# Shaping a minibinder against a poplar B3 domain

The target is a TF-B3 domain-containing protein from Populus, or possibly one domain of it: MATVLIRKPLTFTDINYCLSYPARTLCEFPMVEGQTAIWFQARDLTGKVWNFELSIRPCGYPKPVIRGDWLNYVREKGLTVRDVIVLTREQDIQNGETYHVKVEPDLELTL

The starting design is an 84-residue helical minibinder: QSLAEEPAELIILEVRANPDISEEHAGDMAYETAAEMLRNGVSIADVAAALARNRDPRYRRRIIRVMNLLARFARELEAHRRNQ

In silico complex, binder last:
Amino acid sequence: MATVLIRKPLTFTDINYCLSYPARTLCEFPMVEGQTAIWFQARDLTGKVWNFELSIRPCGYPKPVIRGDWLNYVREKGLTVRDVIVLTREQDIQNGETYHVKVEPDLELTL
Amino acid sequence: QSLAEEPAELIILEVRANPDISEEHAGDMAYETAAEMLRNGVSIADVAAALARNRDPRYRRRIIRVMNLLARFARELEAHRRNQ
């Protein structure tokens, strides 16, 4: 079973600073009480693993964002504004909880 | 010119691309800009001044909203840093 954590077109802020995380799906992350950041590994379609950090900003605007390898991922994949980023979580009996990141083709916001 | 021109241009590009920019999106943009400028020693006032030079009336209100958020977050980030 797979849960879609993010499916959205990228903004200028996303590709230049950090990936804005939709608050709607924050509850899907196994945050420990008192934690303001959690690191997780996301695998891309080539099999490469990326170390992302999901964090809550410490002040001002405490909305979740993804940092860590995110800008490295953007640079390596050549992502631009309007590319659709998809982050999913899968629960596998054999492998446990795994995270997957990919880019859908431009204009592919429909299912 | 100043190191403030590039971040100001990014904000203007985002506002122009998203005429109905949500408060959440404006907040993300203003916060991340303020945080990056403070890390790099770039004046928030210079970024705001660069934004204020945008004369297009179609985006003026949204630019002012982002300028206000930028100033607020910069002040809060500085206070937070002092307490570390």

One side of the target site comprises Thr11, Cys18 and Ser20 with the helical residues Phe12, Thr13, Asn16 and Tyr17. The other consists of the loop residues Arg57 through Tyr61, Lys63 and Arg67.

All structures and outcomes here are computational predictions, not measurements. Each mutant is compared with the reference, the best design so far, and its changes are kept only if it improves on that design.

## Helices 2 and 4 along the target loop

Binder His25 rests against target Thr11, and binder Leu77 against target Cys59. Is changing histidine 25 to glutamine and leucine 77 to isoleucine neutral for binding?

No, it is predicted to be beneficial, and this mutant becomes the reference. Both new residues only graze their partners, but binder Tyr31 and Glu76 gain contact with target Gly60. The binder may settle better against the loop, though neither change can be credited alone.

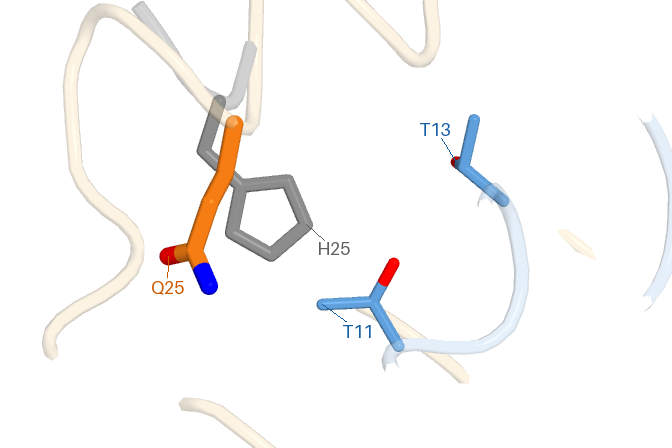
Histidine 25 to glutamine near target Thr11 and Thr13, with the old side chain gray, the new one orange and target residues blue. Throughout, dashed lines are the polar contacts of just the one model drawn; a bond that most other predictions lack is treated as absent in the text.

Binder Glu24 forms a salt bridge with target Lys63 and a backbone hydrogen bond to target Tyr61, while binder Met29 grazes target Thr13. Should changing glutamate 24 to leucine and methionine 29 to histidine enhance or reduce affinity?

A large reduction is expected, and no reliable binding arrangement emerges. Leucine cannot form the salt bridge, which probably contributes.

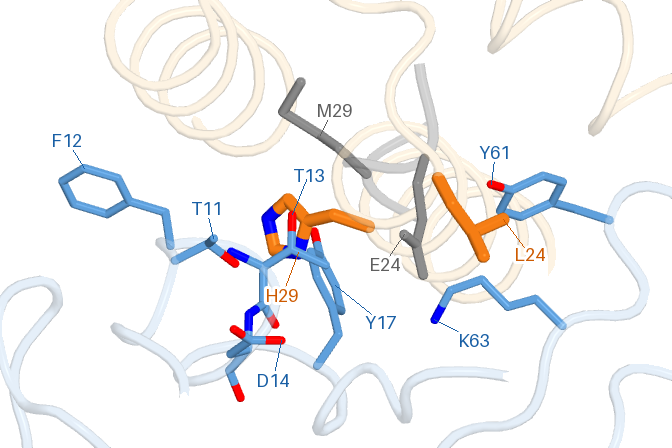
Glutamate 24 to leucine and methionine 29 to histidine, overlaid on the reference pose near target Thr13, Tyr61 and Lys63.

Binder Glu23 brushes target Tyr61, and binder Tyr31 lies across target Arg57, Cys59, Gly60 and Tyr61. Does changing glutamate 23 to proline and tyrosine 31 to asparagine disrupt association?

Yes, severely in the prediction, which leaves the binder's position uncertain. Asparagine probably covers too little of the loop, and proline may disturb helix 2.

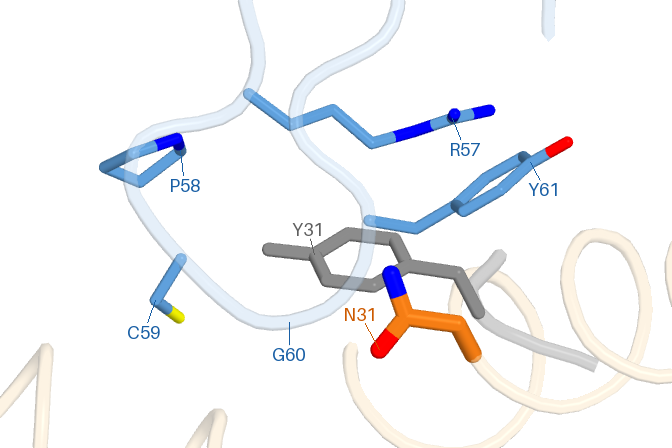
Tyrosine 31 to asparagine, overlaid on the reference pose beside target Arg57 through Tyr61.

Binder Phe73 joins Tyr31 in covering target Gly60 and Tyr61. Is changing tyrosine 31 to asparagine and phenylalanine 73 to glycine neutral?

No, it is predicted to be highly detrimental, with no dependable complex. Glycine leaves the target backbone accessible to flat rings, and removing both rings plausibly loses that fit.

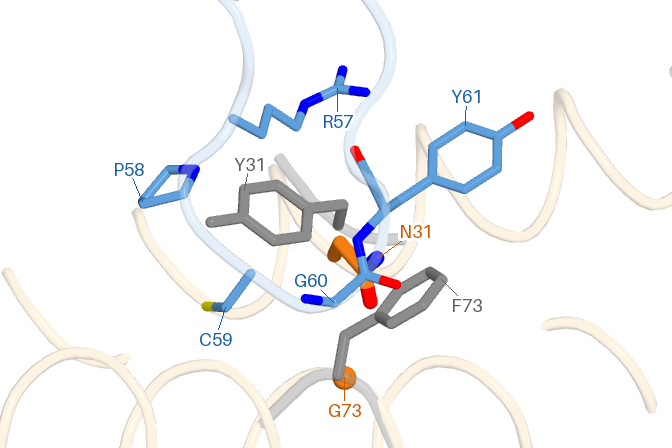
Tyrosine 31 to asparagine and phenylalanine 73 to glycine, overlaid on the reference pose near target Gly60 and Tyr61.

Binder Glu23 and Ile77 only skim target Tyr61 and Cys59, respectively. Should changing glutamate 23 to tyrosine and isoleucine 77 to methionine raise or lower affinity?

It is expected to lower it greatly, and the binder cannot be placed reliably. The faint original contacts do not explain so large a loss.

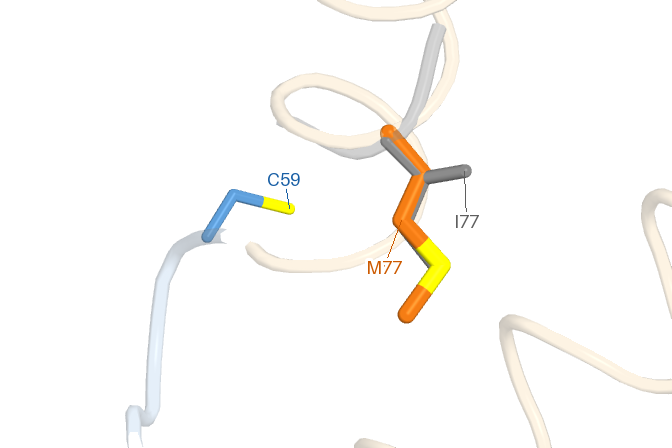
Isoleucine 77 to methionine beside target Cys59.

## The edges of the site

Binder Leu13 sits against target Phe12, and binder Glu36 against target Tyr17. Does changing leucine 13 to serine and glutamate 36 to methionine disrupt association?

Yes, modelled association weakens. Neither new residue holds a steady contact, and binder Asp28 loses its hydrogen bond to target Ser20. Serine may be too small and polar to cover the target's Phe12 ring.

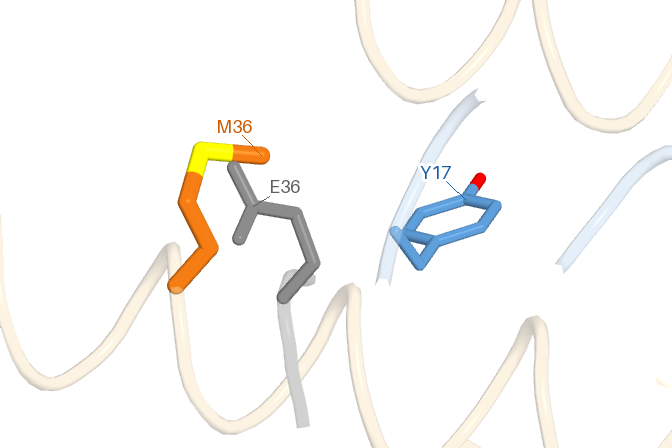
Glutamate 36 to methionine beside target Tyr17.

On helix 4, binder Glu76 meets target Gly60, and binder His80 meets target Pro58 and Cys59. Is changing glutamate 76 to leucine and histidine 80 to alanine neutral?

No, predicted binding is far worse, with no clear placement. Alanine probably cannot reach the loop, though leucine may share the blame.

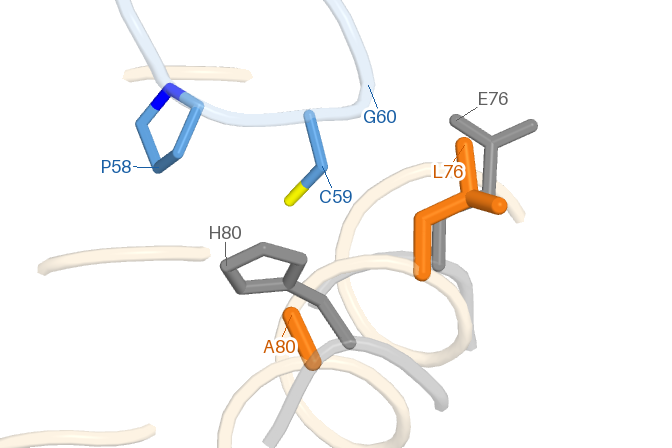
Glutamate 76 to leucine and histidine 80 to alanine, overlaid on the reference pose near target Pro58, Cys59 and Gly60.

Binder Glu24 pairs with target Lys63, while binder Glu76 touches target Gly60. Should changing glutamate 24 to aspartate and glutamate 76 to methionine enhance or reduce affinity?

A steep reduction is expected, and the complex is poorly defined. Aspartate keeps the charge but is shorter, so reach may matter, unless the loss comes from position 76.

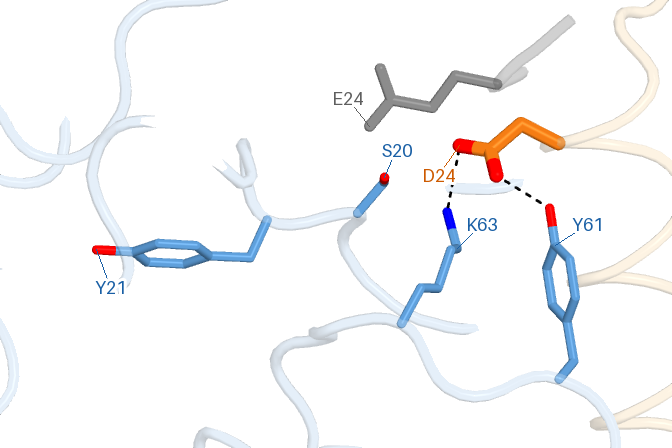
Glutamate 24 to aspartate near target Tyr61 and Lys63.

On helix 1, binder Glu14 touches target Thr11 and hydrogen-bonds to target Phe12 and Thr13. Does changing glutamate 14 to arginine, along with salt-bridging glutamate 24 to tyrosine, disrupt association?

Yes, the computed disruption is severe, leaving no trustworthy arrangement. Losing the partner for target Lys63 is again a plausible cause, and arginine's share is unknown.

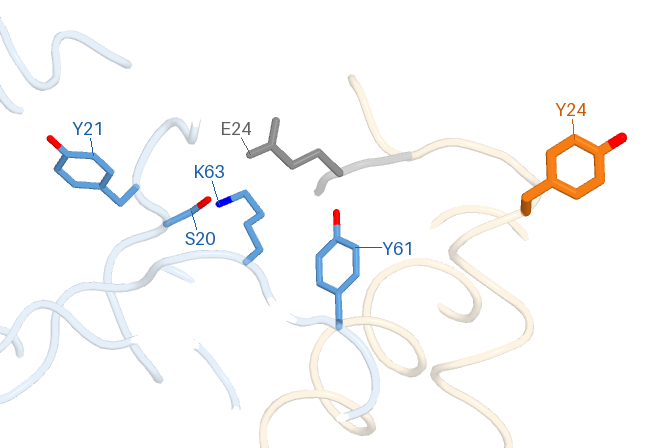
Glutamate 24 to tyrosine, overlaid on the reference pose near target Tyr61 and Lys63.

Binder Pro7, on helix 1, grazes target Tyr17, while binder Phe73 covers target Gly60 and Tyr61. Is changing proline 7 to leucine and phenylalanine 73 to methionine neutral?

No, it is predicted to be very harmful. Binder Leu7 finds no steady partner, and Met73 keeps only target Gly60. Binder Tyr31 also loses target Tyr61, suggesting that a flexible chain supports this corner less well than a ring.

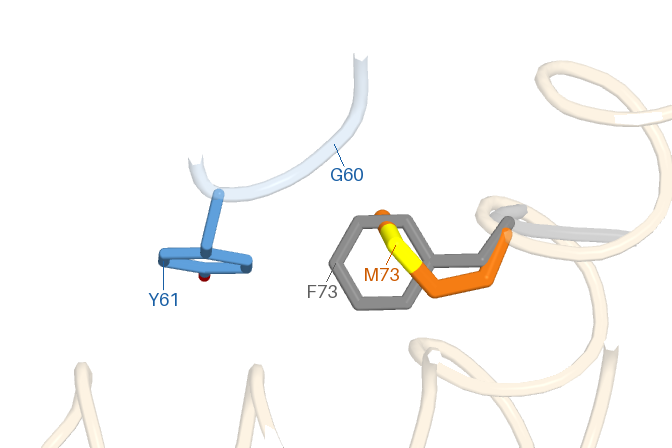
Phenylalanine 73 to methionine near target Gly60 and Tyr61, with the reference binder overlaid on the new pose.

## Helix 2 and the basic patch

Binder Ala17 brushes target Phe12, while binder Asp28 forms salt bridges with target Arg57 and Lys63 and a hydrogen bond to target Ser20. Should changing alanine 17 to methionine and aspartate 28 to glutamate raise or lower affinity?

It is expected to lower it. Binder Met17 makes no lasting contact. Binder Glu28 keeps target Ser20 and Arg57 and reaches Tyr61 but loses Lys63, so the shorter aspartate may fit better between the two positive charges.

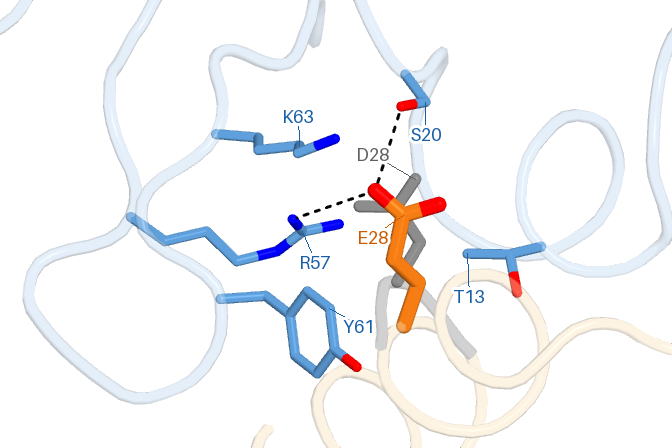
Aspartate 28 to glutamate among target Ser20, Arg57, Tyr61 and Lys63.

Binder Glu23 skims target Tyr61, and binder Tyr31 spans the loop from target Arg57. Does changing glutamate 23 to leucine and tyrosine 31 to glutamate disrupt association?

Yes, predicted association is much poorer, with no settled position. Even near an arginine, a negative charge seems a poor substitute for the ring's broad surface.

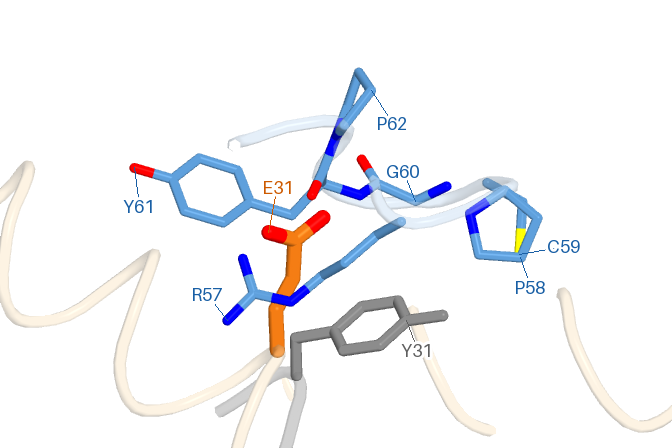
Tyrosine 31 to glutamate, overlaid on the reference pose beside target Arg57 through Pro62.

Binder Tyr31 covers the target loop, while binder Glu36 leans on target Tyr17. Is changing tyrosine 31 to glutamine and glutamate 36 to leucine neutral?

No, it is computed to be strongly detrimental, and the binding geometry is uncertain. Glutamine can hydrogen-bond, but tyrosine's contribution here appears to be packing.

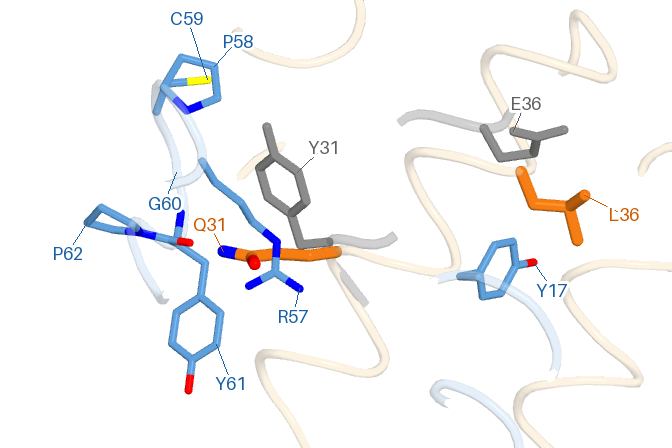
Tyrosine 31 to glutamine and glutamate 36 to leucine, overlaid on the reference pose near target Tyr17, Arg57 and Tyr61.

## The target helix and the loop tip

Binder Glu14 hydrogen-bonds to the backbone of target Phe12 and Thr13, and binder Phe73 rests on target Gly60 and Tyr61. Should changing glutamate 14 to tyrosine and phenylalanine 73 to serine enhance or reduce affinity?

A large reduction is expected, without a reliable complex. Serine probably leaves the loop uncovered, and added bulk at position 14 may also hurt.

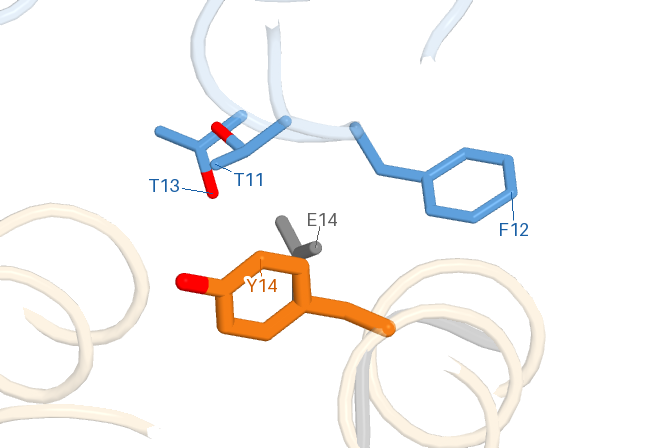
Glutamate 14 to tyrosine, overlaid on the reference pose near target Thr11, Phe12 and Thr13.

Binder Leu10 touches target Asn16, a helical turn from where binder Glu14 meets target Phe12 and Thr13. Does changing leucine 10 to threonine and glutamate 14 to aspartate disrupt association?

Yes, modelled association is weaker. Binder Asp14 keeps glutamate's contacts, while Thr10 meets target Phe12 instead of Asn16. This hints that leucine's larger nonpolar surface matters, without isolating it.

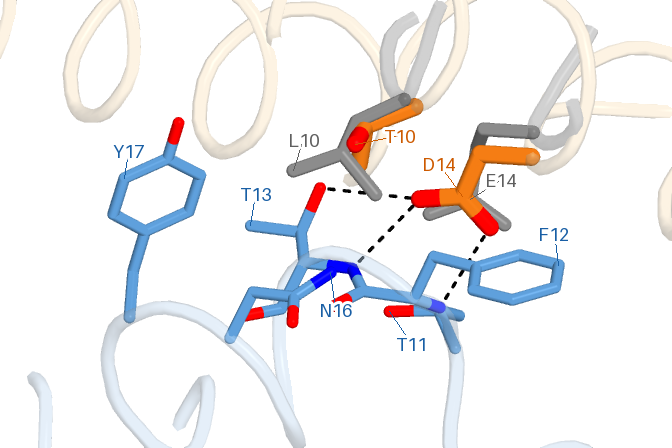
Leucine 10 to threonine and glutamate 14 to aspartate near target Phe12, Thr13 and Asn16.

Binder Glu24 and Phe73 both contact target Tyr61. Is changing glutamate 24 to valine and phenylalanine 73 to methionine neutral?

No, predicted binding falls sharply, and the binder's placement is doubtful. Losing both the aromatic ring and the salt bridge to target Lys63 is the likely reason.

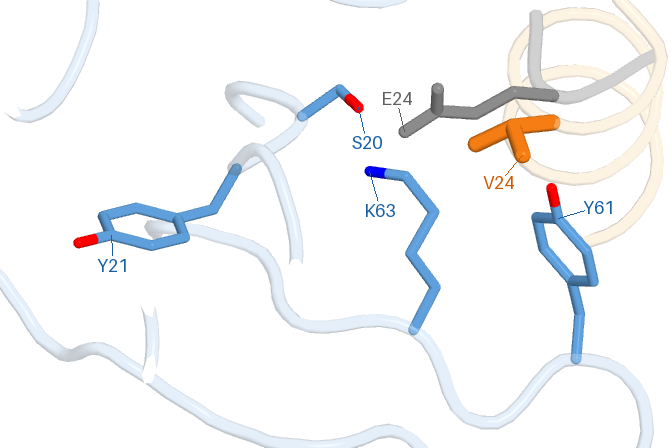
Glutamate 24 to valine, overlaid on the reference pose near target Tyr61 and Lys63.

Next to loop-covering Tyr31, binder Glu32 touches target Thr13, Tyr17 and Cys18 and forms salt bridges with target Arg57 and Arg67. Should changing tyrosine 31 to arginine and glutamate 32 to glutamine raise or lower affinity?

It is expected to lower it drastically, with no convincing arrangement. Adding a positive charge and removing a negative one probably suits these arginines poorly.

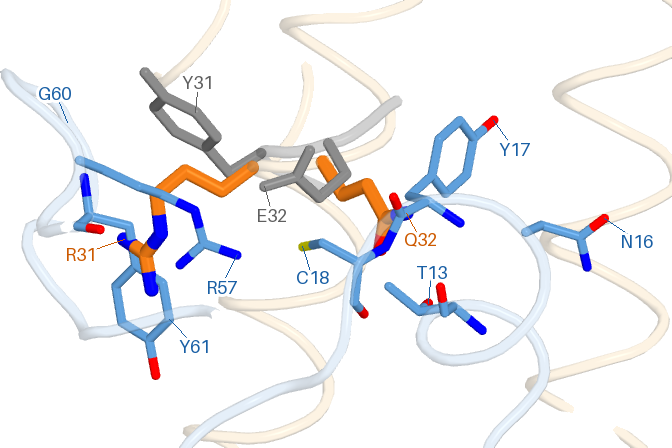
Tyrosine 31 to arginine and glutamate 32 to glutamine, overlaid on the reference pose near target Tyr17, Cys18 and Arg57.

Binder Phe73 and His80 together cover target Pro58 through Tyr61. Does changing phenylalanine 73 to glutamine and histidine 80 to tyrosine disrupt association?

Yes, severe disruption is predicted, and no firm placement emerges. The other mutants lacking Phe73 fare similarly, making its loss the likelier cause.

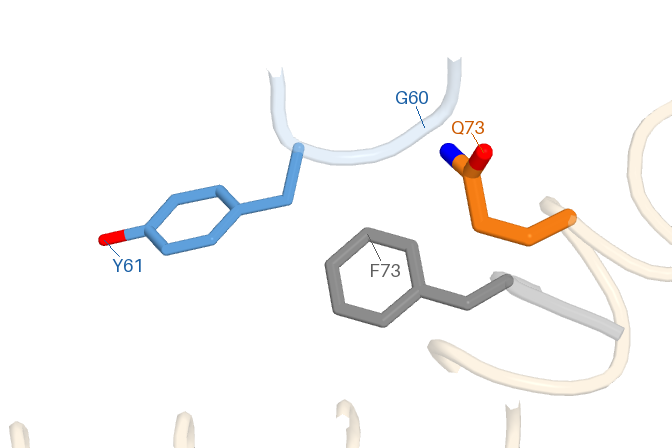
Phenylalanine 73 to glutamine, overlaid on the reference pose near target Gly60 and Tyr61.

Binder Glu14 hydrogen-bonds to target Phe12 and Thr13, and binder His80 rests on target Pro58 and Cys59. Is changing glutamate 14 to glycine and histidine 80 to tyrosine neutral?

No, it is predicted to be beneficial, and this mutant becomes the reference. Binder Gly14 only grazes target Phe12, while binder Tyr80 lies against target Pro58. Binder Leu10 and Met29 gain contact with target Tyr17, and binder Gln25 with target Thr13, although some contacts go, including the hydrogen bond to target Ser20. Glycine may let the helices settle closer, and aromatic rings often suit proline, but the two effects cannot be separated.

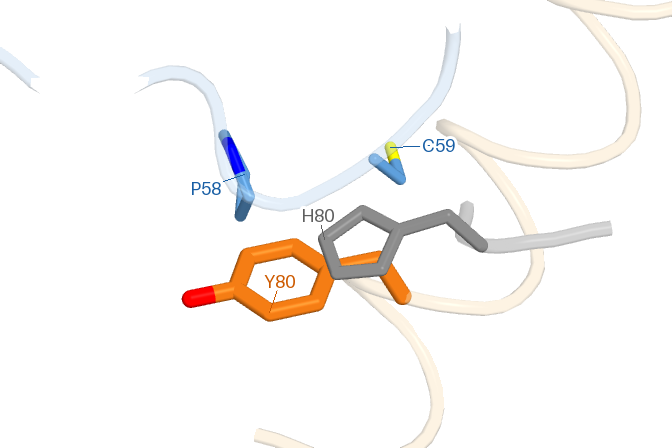
Histidine 80 to tyrosine beside target Pro58 and Cys59.

## The whole interface

The best design carries histidine 25 to glutamine, leucine 77 to isoleucine, glutamate 14 to glycine and histidine 80 to tyrosine. Its interface is confidently modelled, and it is predicted to bind far better than the starting design.

Its sequence is: QSLAEEPAELIILGVRANPDISEEQAGDMAYETAAEMLRNGVSIADVAAALARNRDPRYRRRIIRVMNLLARFAREIEAYRRNQ

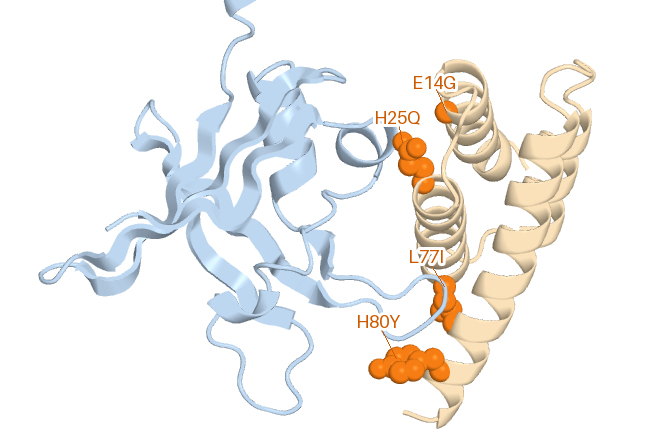
The final complex, with the target pale blue, the binder pale orange and side chains that differ from the start as orange spheres.

Because every mutant combines two changes, lessons about single positions are inferences. The predictions favor an acidic face on binder helix 2: Glu24 for target Lys63, the shorter Asp28 between target Arg57 and Lys63, and Glu32 for target Arg57 and Arg67.

They also favor aromatic rings along the target loop, chiefly binder Tyr31 and Phe73, supported by Tyr80 and Glu76. Nonpolar binder Leu10, Leu13 and Met29 cover target Phe12 and Tyr17. Binder position 14 can give up its hydrogen bonds and be glycine, at least alongside Tyr80.

What the predictions disfavor is removing or resizing the acids that face the basic patch, adding positive charge beside them, shrinking the helix 1 leucines, or replacing binder Tyr31 or Phe73 with a nonaromatic side chain.